Nanobody designs against the bacterial UPF0102 protein HOD08_03275

Target, UPF0102 protein HOD08_03275: MITASNSHRARRKGLGDFGEKFAAEWLQSQGFKITAKNYTSAYGEIDIIASKDNVISFVEVKARRSKYFPISQVITRTKQERLIKTAKMFSSEFDCSNHVMRFDVALILGDQDPQINYITNAFSE

Starting nanobody, numbered sequentially along its chain: QVQLVESGGGLVQVGGSLRLSCVVSGSISNPGLMGWYRQAPGKRREMVADITSGGSAEYAGSVKGRFTISRDNAKKTSYLQMNNVKPEDTGVYYCRLLTNRIYWGQGTQVTVSS

Co-folded model of the target and the binder:
């Protein structure tokens, strides 16, 4: 039976799902092919893995109702390390030898008129 | 101001054809992903077709083989060719443009009758 707590979780999951869909579609509009969504390893999860030409982008999606979100607070060092380890797991399972790998962040900001701010090379090893 | 204006909706007999157009006016940051969505009475708005600026299209399973999306980047226009229409195609059809933002048209009614 759905409770008030489940309703709040469903709404937060809905915002995250909306943000991931928006980011994936935006990446497609930029010429990327979506290689995987919600790729999971023992170390963590990567929201979107996308490729264009010889580049593989590991994308973290952040969706916020506020129009402003400081970039310095987007990804902690701990989260960066988990994303890097997860990306290494992906590269061990799939042939990435002809690709340059990078870590990007897609910020979807705003409540009624959300906008994407895409940050390439948000962090590295 | 970016505005999306749909046209071409109306009444069409089962098995018939209809062509929808969507013109984008105003300044856009990039050509974007153009698409068509529809909403039948009492149902959620659903994707019908999307097309990238390079011409790569995707379709909902229910319309594959019957509908074709295309676009003219110079005219900032997308088209939805609806062939062999069925009663379940009845609904309000919305144009969508995705750039760094999402824009919607006001919708155009398509009614399929026997």
């Amino acid at each position: 039976m759905i409770t008030a707590s489940n309703s709040h979780r469903a709404r937060r999951k809905g915002l995250g799902d909306f943000g991931e869909k928006f980011a994936a579609e935006w990446l497609q509009s930029q010429g990327f092919k979506i290689t995987a969504k919600n790729y999971t390893s023992a170390y963590g999860e990567i929201d979107i893995i996308a490729s264009k030409d010889n580049v593989i982008s590991f994308v973290e999606v952040k969706a916020r109702r506020s129009k402003y979100f400081p970039i310095s607070q987007v990804i902690t060092r701990t989260k960066q390390e988990r994303l890097i380890k997860t990306a290494k797991m992906f590269s061990s399972e799939f042939d990435c030898s002809n690709h340059v790998m990078r870590f990007d962040v897609a910020l979807i900001l705003g409540d009624q008129d959300p906008q994407i701010n895409y940050i390439t090379n948000a962090f590295s090893e | 101001q970016v505005q999306l204006v749909e046209s071409g909706g109306g009444l069409v007999q089962v098995g018939g054809s209809l062509r929808l157009s969507c013109v984008v006016s105003g300044s856009i940051s990039n050509p974007g992903l153009m698409g068509w969505y529809r909403q039948a009475p009492g149902k959620r708005r659903e994707m019908v077709a999307d097309i990238t600026s390079g011409g790569s299209a995707e379709y909902a399973g229910s319309v594959k083989g019957r509908f074709t999306i295309s676009r003219d980047n110079a005219k900032k226009t997308s088209y939805l060719q609806m062939n062999n229409v069925k009663p379940e195609d009845t609904g309000v059809y919305y144009c969508r443009l995705l750039t760094n933002r999402i824009y919607w048209g006001q919708g155009t009614q398509v009614t399929v009758s026997s």

All structures and outcomes here came from computed predictions, and no affinity was measured.

Design 1. Swapping Leu33 to Phe, Asp50 to Leu and Asn100 to Trp in the starting nanobody yielded a far looser predicted binder. Leu33 in CDR1 had rested against the target's helical Glu25, with Asp50 in CDR2 close to that same negative charge. Asn100 in CDR3 had hydrogen-bonded to the target's Trp26 and met its strand residue Ile116 through both packing and a backbone hydrogen bond. The variant had no reliable placement, so any benefit from removing the repulsion at Asp50 could not be separated from the cost of the new rings. The starting nanobody remained the incumbent.

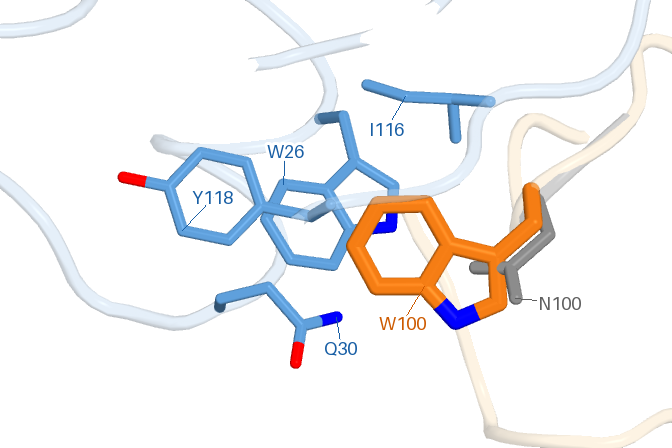
Asn100 to Trp is laid onto the earlier pose near the target's Trp26, Gln30, Ile116 and Tyr118, with the old side chain gray, the new one orange and target residues blue. The close-ups each come from a single predicted structure, whose polar contacts are dashed; only those that persist from model to model count as bonds in the text.

Design 2. Ile102 to Leu, in CDR3, fell far short of the incumbent in predicted binding. The isoleucine had lain against the target's helical Phe18 and Phe22, whereas leucine left the model unsure how the proteins met. These side chains have the same size and similar hydrophobicity but branch at different carbons. The result suggested that shape mattered here, and that a greasy residue alone was not enough.

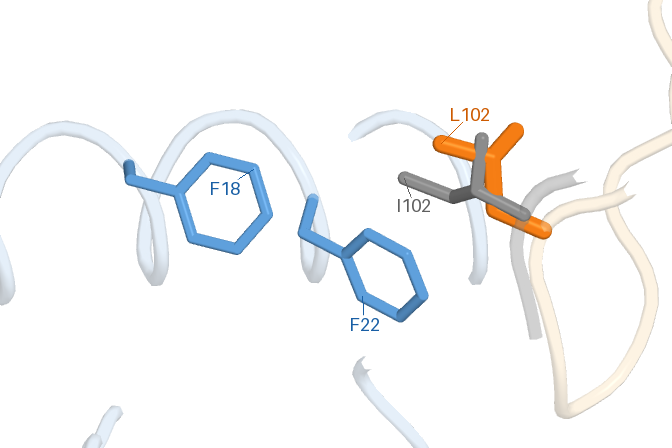
Ile102 to Leu is shown with the target's Phe18 and Phe22.

Design 3. Leu33 to Ile, Ser53 to Leu and Thr99 to Val rendered the modelled nanobody much less sticky toward the target. Leu33 had leaned on the target's Glu25, Ser53 in CDR2 had grazed its Ser29, and Thr99 in CDR3 had brushed its Phe22, Trp26 and Ile116. No dependable complex emerged. The swaps removed two hydroxyl groups and moved a branch point, but no one of these changes could be singled out as the cause.

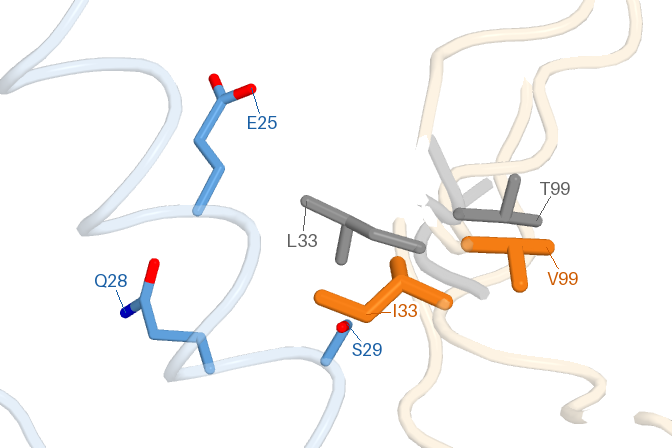
Leu33 to Ile and Thr99 to Val are shown with the target's Glu25, Gln28 and Ser29.

Design 4. When Pro31 to Ala, Leu98 to Gln and Arg101 to Lys were applied, predicted binding weakened sharply. Pro31 in CDR1 had made no lasting contact. In CDR3, Leu98 had nestled against the target's Phe22, Glu25 and Trp26, while Arg101 had formed a salt bridge to its loop residue Asp113 and lain along Gln115. The model could not place the variant with confidence. A polar amide among aromatic rings, the loss of arginine's broad charged group or a more flexible CDR1 could each have contributed.

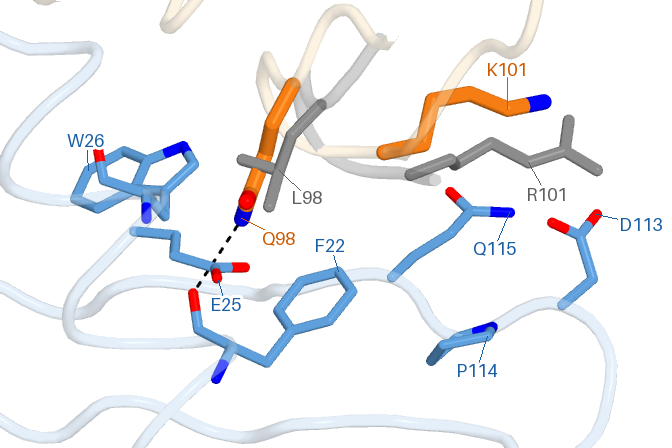
Leu98 to Gln and Arg101 to Lys are shown with the target's Phe22, Glu25, Trp26, Asp113, Pro114 and Gln115.

Design 5. According to the model, Leu98 to Phe, Arg101 to Lys and Ile102 to Leu likely diminished binding by a wide margin. These CDR3 swaps altered the residues that had covered the target's aromatic helical face and paired with its Asp113, and no trustworthy pose remained. Ile102 to Leu had done as much alone in Design 2, so this result revealed little about the other two swaps.

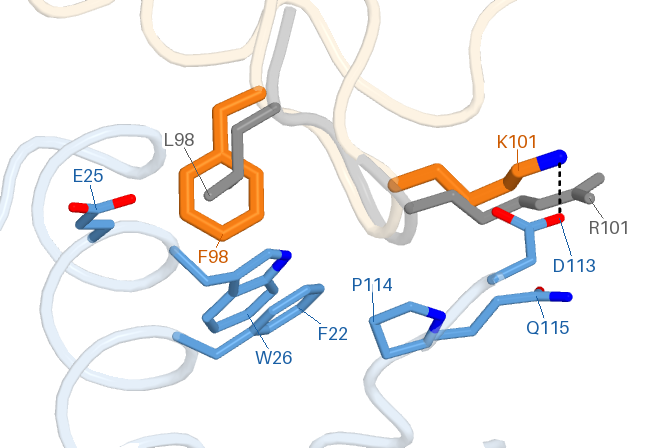
Leu98 to Phe and Arg101 to Lys appear beside the target's Phe22, Glu25, Trp26, Asp113, Pro114 and Gln115.

Design 6. With Glu58 to Tyr, the target was expected to be held far more weakly. This CDR2 glutamate had only skimmed the target's helical Gln28, yet the tyrosine variant found no convincing orientation. Such a faint contact did not explain so large a loss, although a bulky ring may have fitted poorly at this edge. The starting nanobody was still the incumbent.

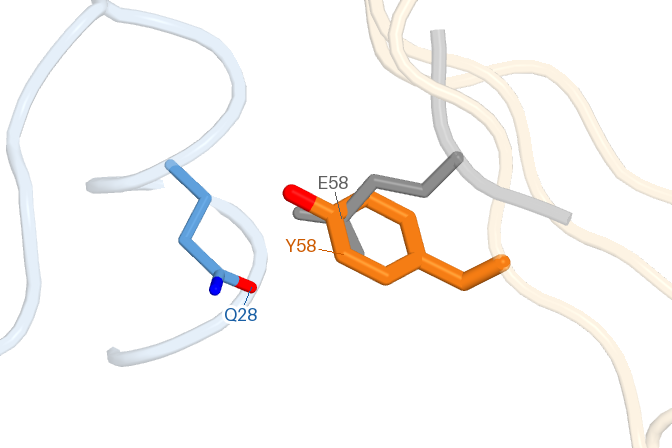
Glu58 to Tyr is shown with the target's Gln28.

Design 7. Asn30 to Asp, in CDR1, yielded a tighter predicted binder. The asparagine had just reached the target's helical Gln30, and the aspartate hydrogen-bonded to it, plausibly because a carboxylate is a strong acceptor for a glutamine amide. Elsewhere, the nanobody's framework Tyr37 gained a hydrogen bond to the target's Glu25, and its Glu58 gained one to Gln28. Its Asn100 gave up the hydrogen bond to Trp26 and the packing against Ile116. The benefit may thus have reflected a resettling of the whole interface as well as the local bond. This design became the incumbent.

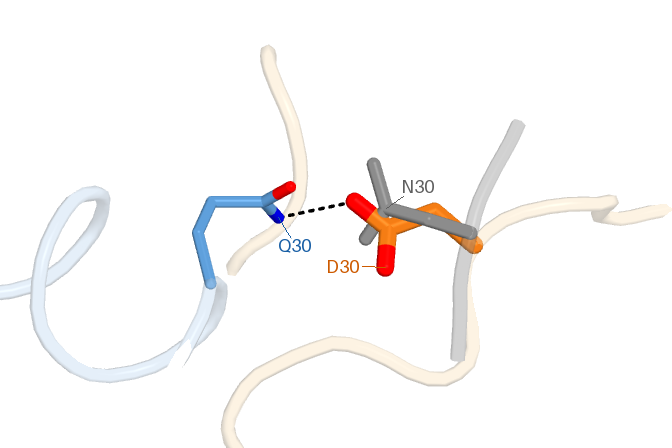
The nanobody's Asn30 to Asp swap is shown with the target's Gln30.

Design 8. Leu98 to His, made on the new incumbent, greatly underperformed it in the prediction. Leucine's fit against the target's Phe22, Glu25 and Trp26 gave way to an uncertain pose. Histidine is flat and polar, and it probably could not reproduce the way a branched hydrocarbon filled the space beside those aromatic rings.

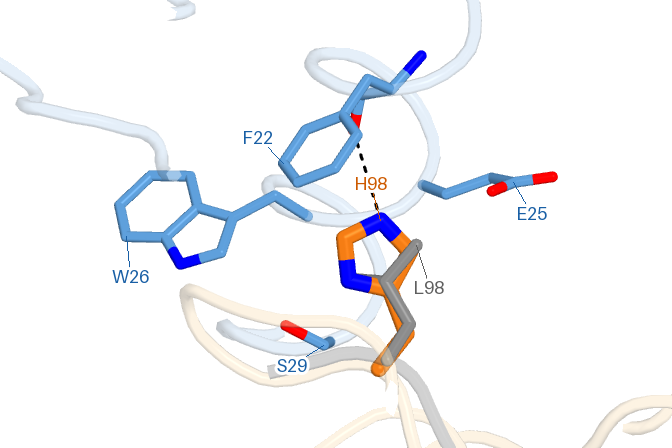
Leu98 to His is shown with the target's Phe22, Glu25, Trp26 and Ser29.

Design 9. Asp30 to Glu, Gly54 to Ser and Glu58 to Asn made the modelled nanobody stickier toward the target. The longer acid at position 30 preserved the hydrogen bond to the target's Gln30. Position 54, in CDR2, made no sustained contact as either glycine or serine, and Asn58 only grazed the target's Gln28, to which glutamate had hydrogen-bonded. The contacts therefore did not account for the gain, and no single swap could be credited. All three were carried forward in the new incumbent.

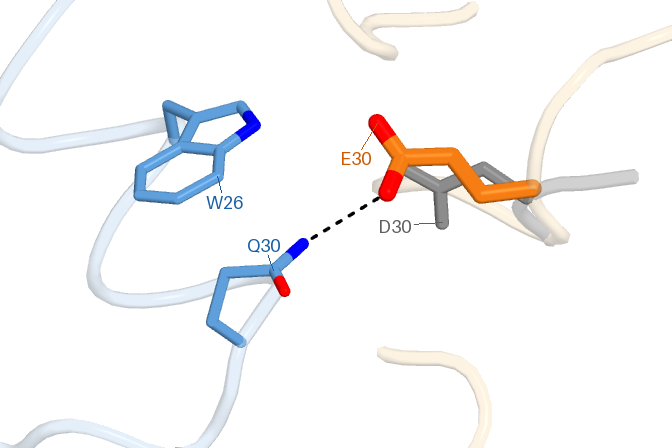
The nanobody's Asp30 to Glu swap is shown with the target's Trp26 and Gln30.

Design 10. When Leu98 to Phe was applied alone, the computed hold on the target weakened greatly. Phenylalanine still lay against the target's Phe22, Glu25 and Trp26, but the nanobody's Ile102 lost its contact with Phe18. The larger ring may have shifted CDR3 enough to disturb its neighbor's fit. Touching the same residues at the swapped position did not guarantee an equally good interface.

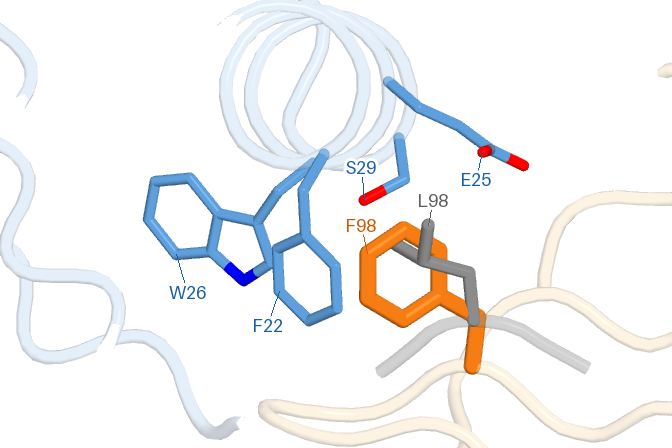
Leu98 to Phe is shown with the target's Phe22, Glu25, Trp26 and Ser29.

Design 11. By the model's account, Leu98 to Tyr likely reduced binding severely. Where leucine had sat against the target's Phe22, Glu25 and Trp26, tyrosine produced no credible arrangement. Its hydroxyl added length and polarity to a ring that had already fared badly, which was consistent with a closely fitted, largely nonpolar site.

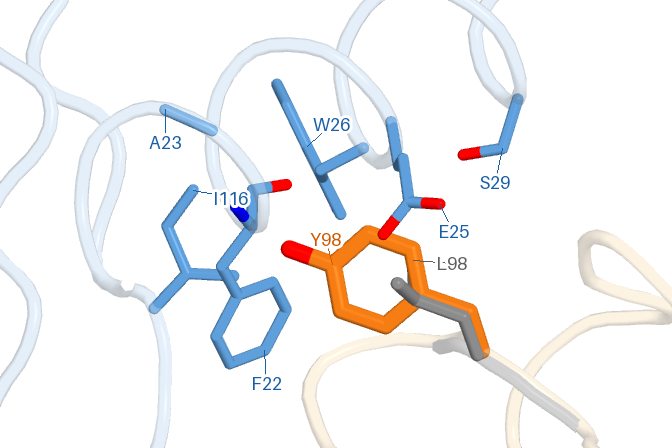
Leu98 to Tyr is laid onto the earlier pose among the target's Phe22, Ala23, Glu25, Trp26, Ser29 and Ile116.

Design 12. With Leu33 to Phe, Arg96 to Glu and Leu98 to Ser, the predicted grip on the target was much weaker. All three original residues had met the target's Glu25, the leucines by packing and Arg96, in CDR3, through a salt bridge. The variant could not be positioned reliably. Reversing the charge at position 96 would be expected to turn attraction into repulsion, with the nanobody's acidic Asp50 already nearby, but the accompanying swaps obscured its share of the loss.

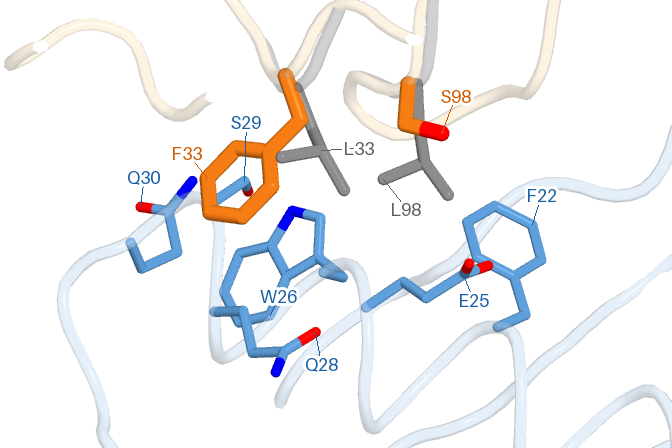
Leu98 to Ser and Leu33 to Phe are laid onto the earlier pose near the target's Phe22, Glu25, Trp26, Gln28, Ser29 and Gln30.

Design 13. Thr99 to Ser yielded a looser predicted binder than the incumbent. Both residues made only glancing contact with the target's Phe22, Trp26 and Ile116, so the contacts offered no explanation. Serine kept the hydroxyl but lacked threonine's methyl branch, which may have helped to hold CDR3 in shape.

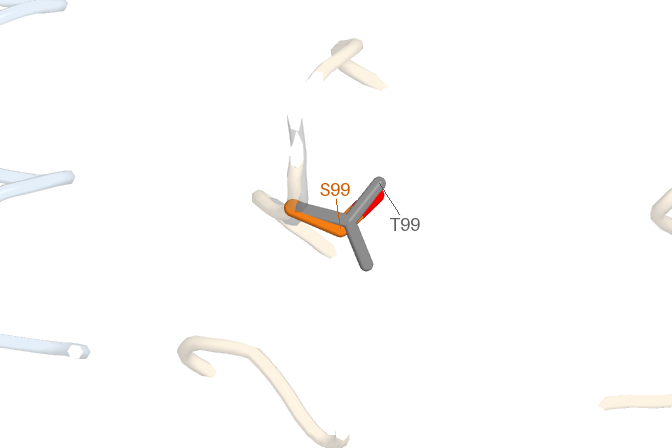
Thr99 to Ser is shown, with no target residue near enough to be drawn.

Design 14. Thr99 to Leu trailed the incumbent by a long way in computed binding. Leucine brushed the target's Phe22, Trp26 and Ile116 just as threonine had, so its extra hydrocarbon bought no firmer packing. The cost may instead have arisen within the loop, which lost a hydroxyl and a branch close to the backbone.

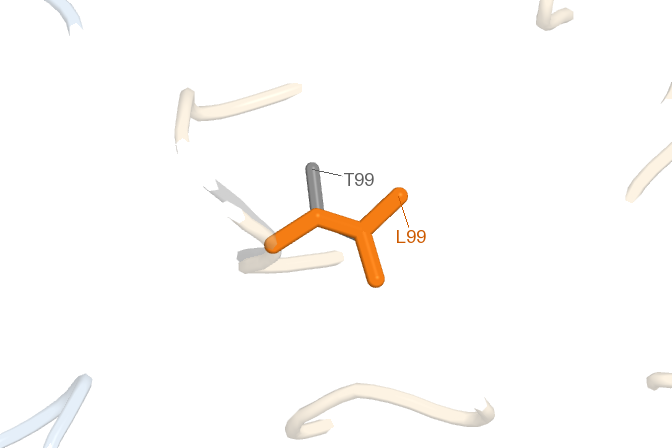
Thr99 to Leu is shown, with no target residue within drawing range.

Design 15. Leu98 to Trp left the nanobody far less sticky toward the target in the prediction. Leucine's contacts with the target's Phe22, Glu25 and Trp26 were replaced by no well-defined complex. The indole was probably too broad for the space against the helix, in keeping with the results for the smaller rings.

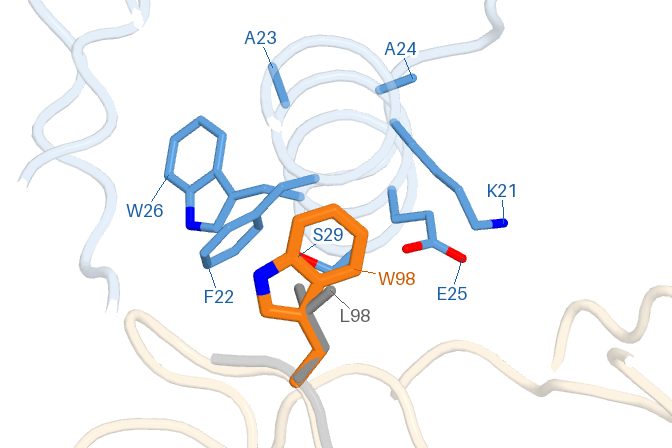
Leu98 to Trp is laid onto the earlier pose beside the target's Lys21, Phe22, Ala23, Ala24, Glu25, Trp26 and Ser29.

Design 16. When Thr99 to Phe was introduced, modelled binding dropped steeply. Threonine had lain at the fringe of the target's Phe22, Trp26 and Ile116, and with phenylalanine the pose became doubtful. Nearby aromatic residues evidently did not make this a good place for another ring, perhaps because its bulk disturbed the loop.

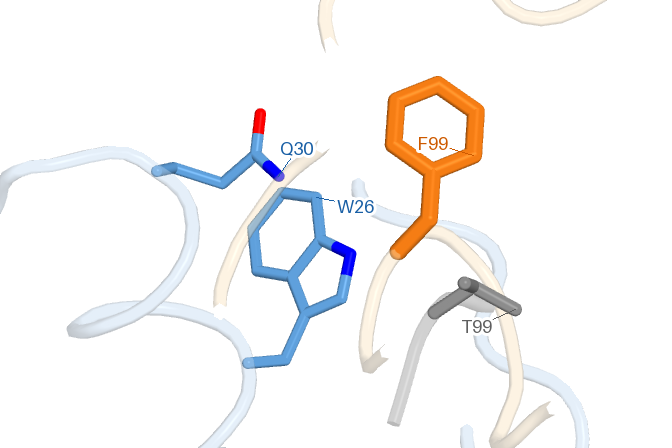
Thr99 to Phe is shown with the target's Trp26 and Gln30.

Design 17. The model indicated that Leu98 to Met likely diminished binding a great deal. Methionine kept the contacts with the target's Phe22, Glu25 and Trp26, and the nanobody's Leu33 gained packing against Ser29. However, its Ile102 came away from the target's Phe18, as in Design 10. Even a hydrophobic residue of similar volume seemed unable to stand in for leucine's branched shape.

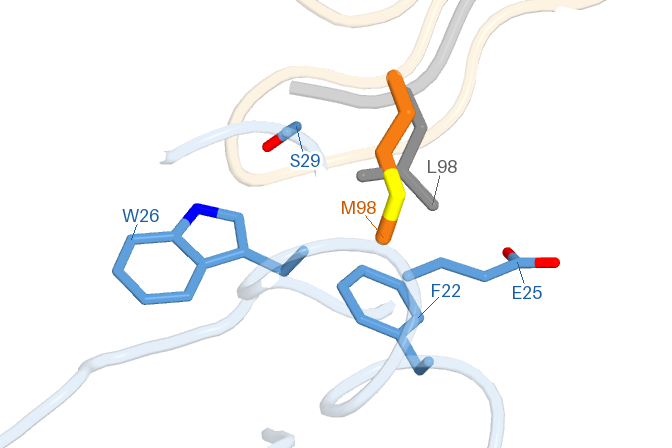
Leu98 to Met is shown with the target's Phe22, Glu25, Trp26 and Ser29.

Design 18. With Leu98 to Ser alone, the target was predicted to be held far less tightly. No stable placement was found, and the small, polar serine presumably left bare the surface that leucine had covered on the target's Phe22, Glu25 and Trp26. This swap would have sufficed for a large loss in Design 12, leaving the effect of that design's charge reversal unresolved.

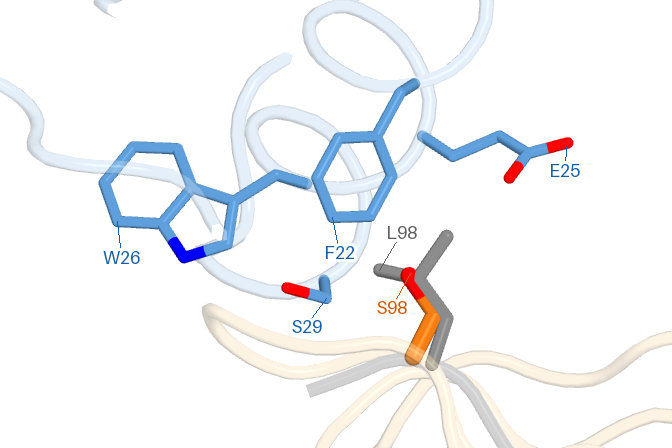
Leu98 to Ser is shown with the target's Phe22, Glu25, Trp26 and Ser29.

Design 19. Thr99 to Met yielded a weaker predicted binder. The light contacts with the target's Phe22, Trp26 and Ile116 were unchanged and again did not explain the result. The loss was smaller than with leucine or phenylalanine, possibly because a flexible chain was easier to accommodate, but methionine too lacked threonine's compact, branched form.

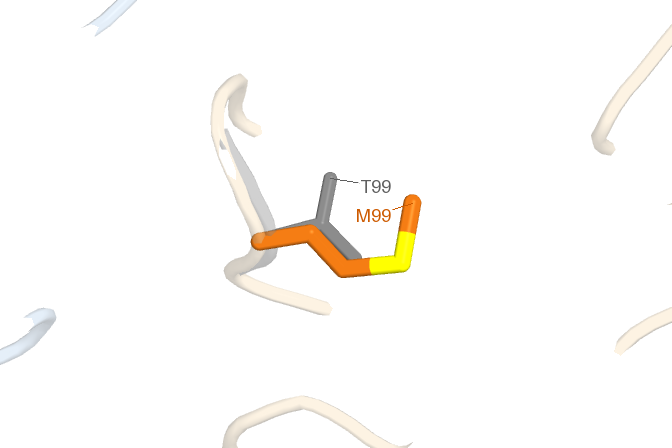
Thr99 to Met is shown, with no target residue close enough to appear.

The best design overall was Design 9, which carried Asn30 to Glu (by way of Asp), Gly54 to Ser and Glu58 to Asn. Its predicted binding was far better than that of the starting nanobody, although the modelled interface was only moderately confident.

Final nanobody: QVQLVESGGGLVQVGGSLRLSCVVSGSISEPGLMGWYRQAPGKRREMVADITSSGSANYAGSVKGRFTISRDNAKKTSYLQMNNVKPEDTGVYYCRLLTNRIYWGQGTQVTVSS

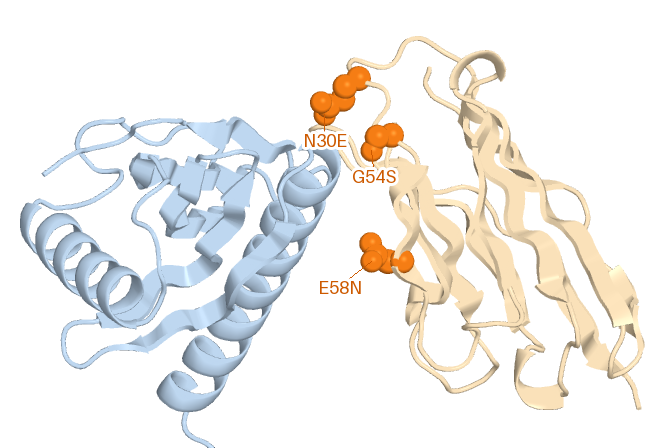
The whole final complex is shown with the target pale blue, the nanobody pale orange and the side chains that differ from the start as orange spheres.

Against this target, the predictions favored closely fitted aliphatic side chains on the aromatic helical face. The nanobody's Leu98 covered the target's Phe22, Glu25 and Trp26, and its Ile102 covered Phe18 and Phe22. Rings, methionine and serine at position 98 all brought large predicted losses, as did leucine at 102. Threonine was preferred at 99 over both smaller and larger residues, despite its slight contact.

Polar partners surrounded that patch. The target's Glu25 took a salt bridge from Arg96 and a hydrogen bond from Tyr37, with Leu33 resting alongside. The nanobody's Asn100 made a backbone hydrogen bond to the target's Ile116, and its Arg101 paired with Asp113 while lying against and hydrogen-bonding to Gln115. None of these nanobody residues was swapped alone, so the case for keeping them rested mainly on their modelled contacts. Whether it would help to remove the like charge of Asp50 near the target's Glu25 remained open.

The predicted gains came from polar swaps outside CDR3, most clearly an acid at nanobody position 30 that could hydrogen-bond to the target's Gln30. Ser54 and Asn58 were favored only as part of a set. Overall, the predictions favored keeping CDR3 intact, refining the polar rim, and avoiding aromatic bulk at nanobody positions 58, 98 and 99.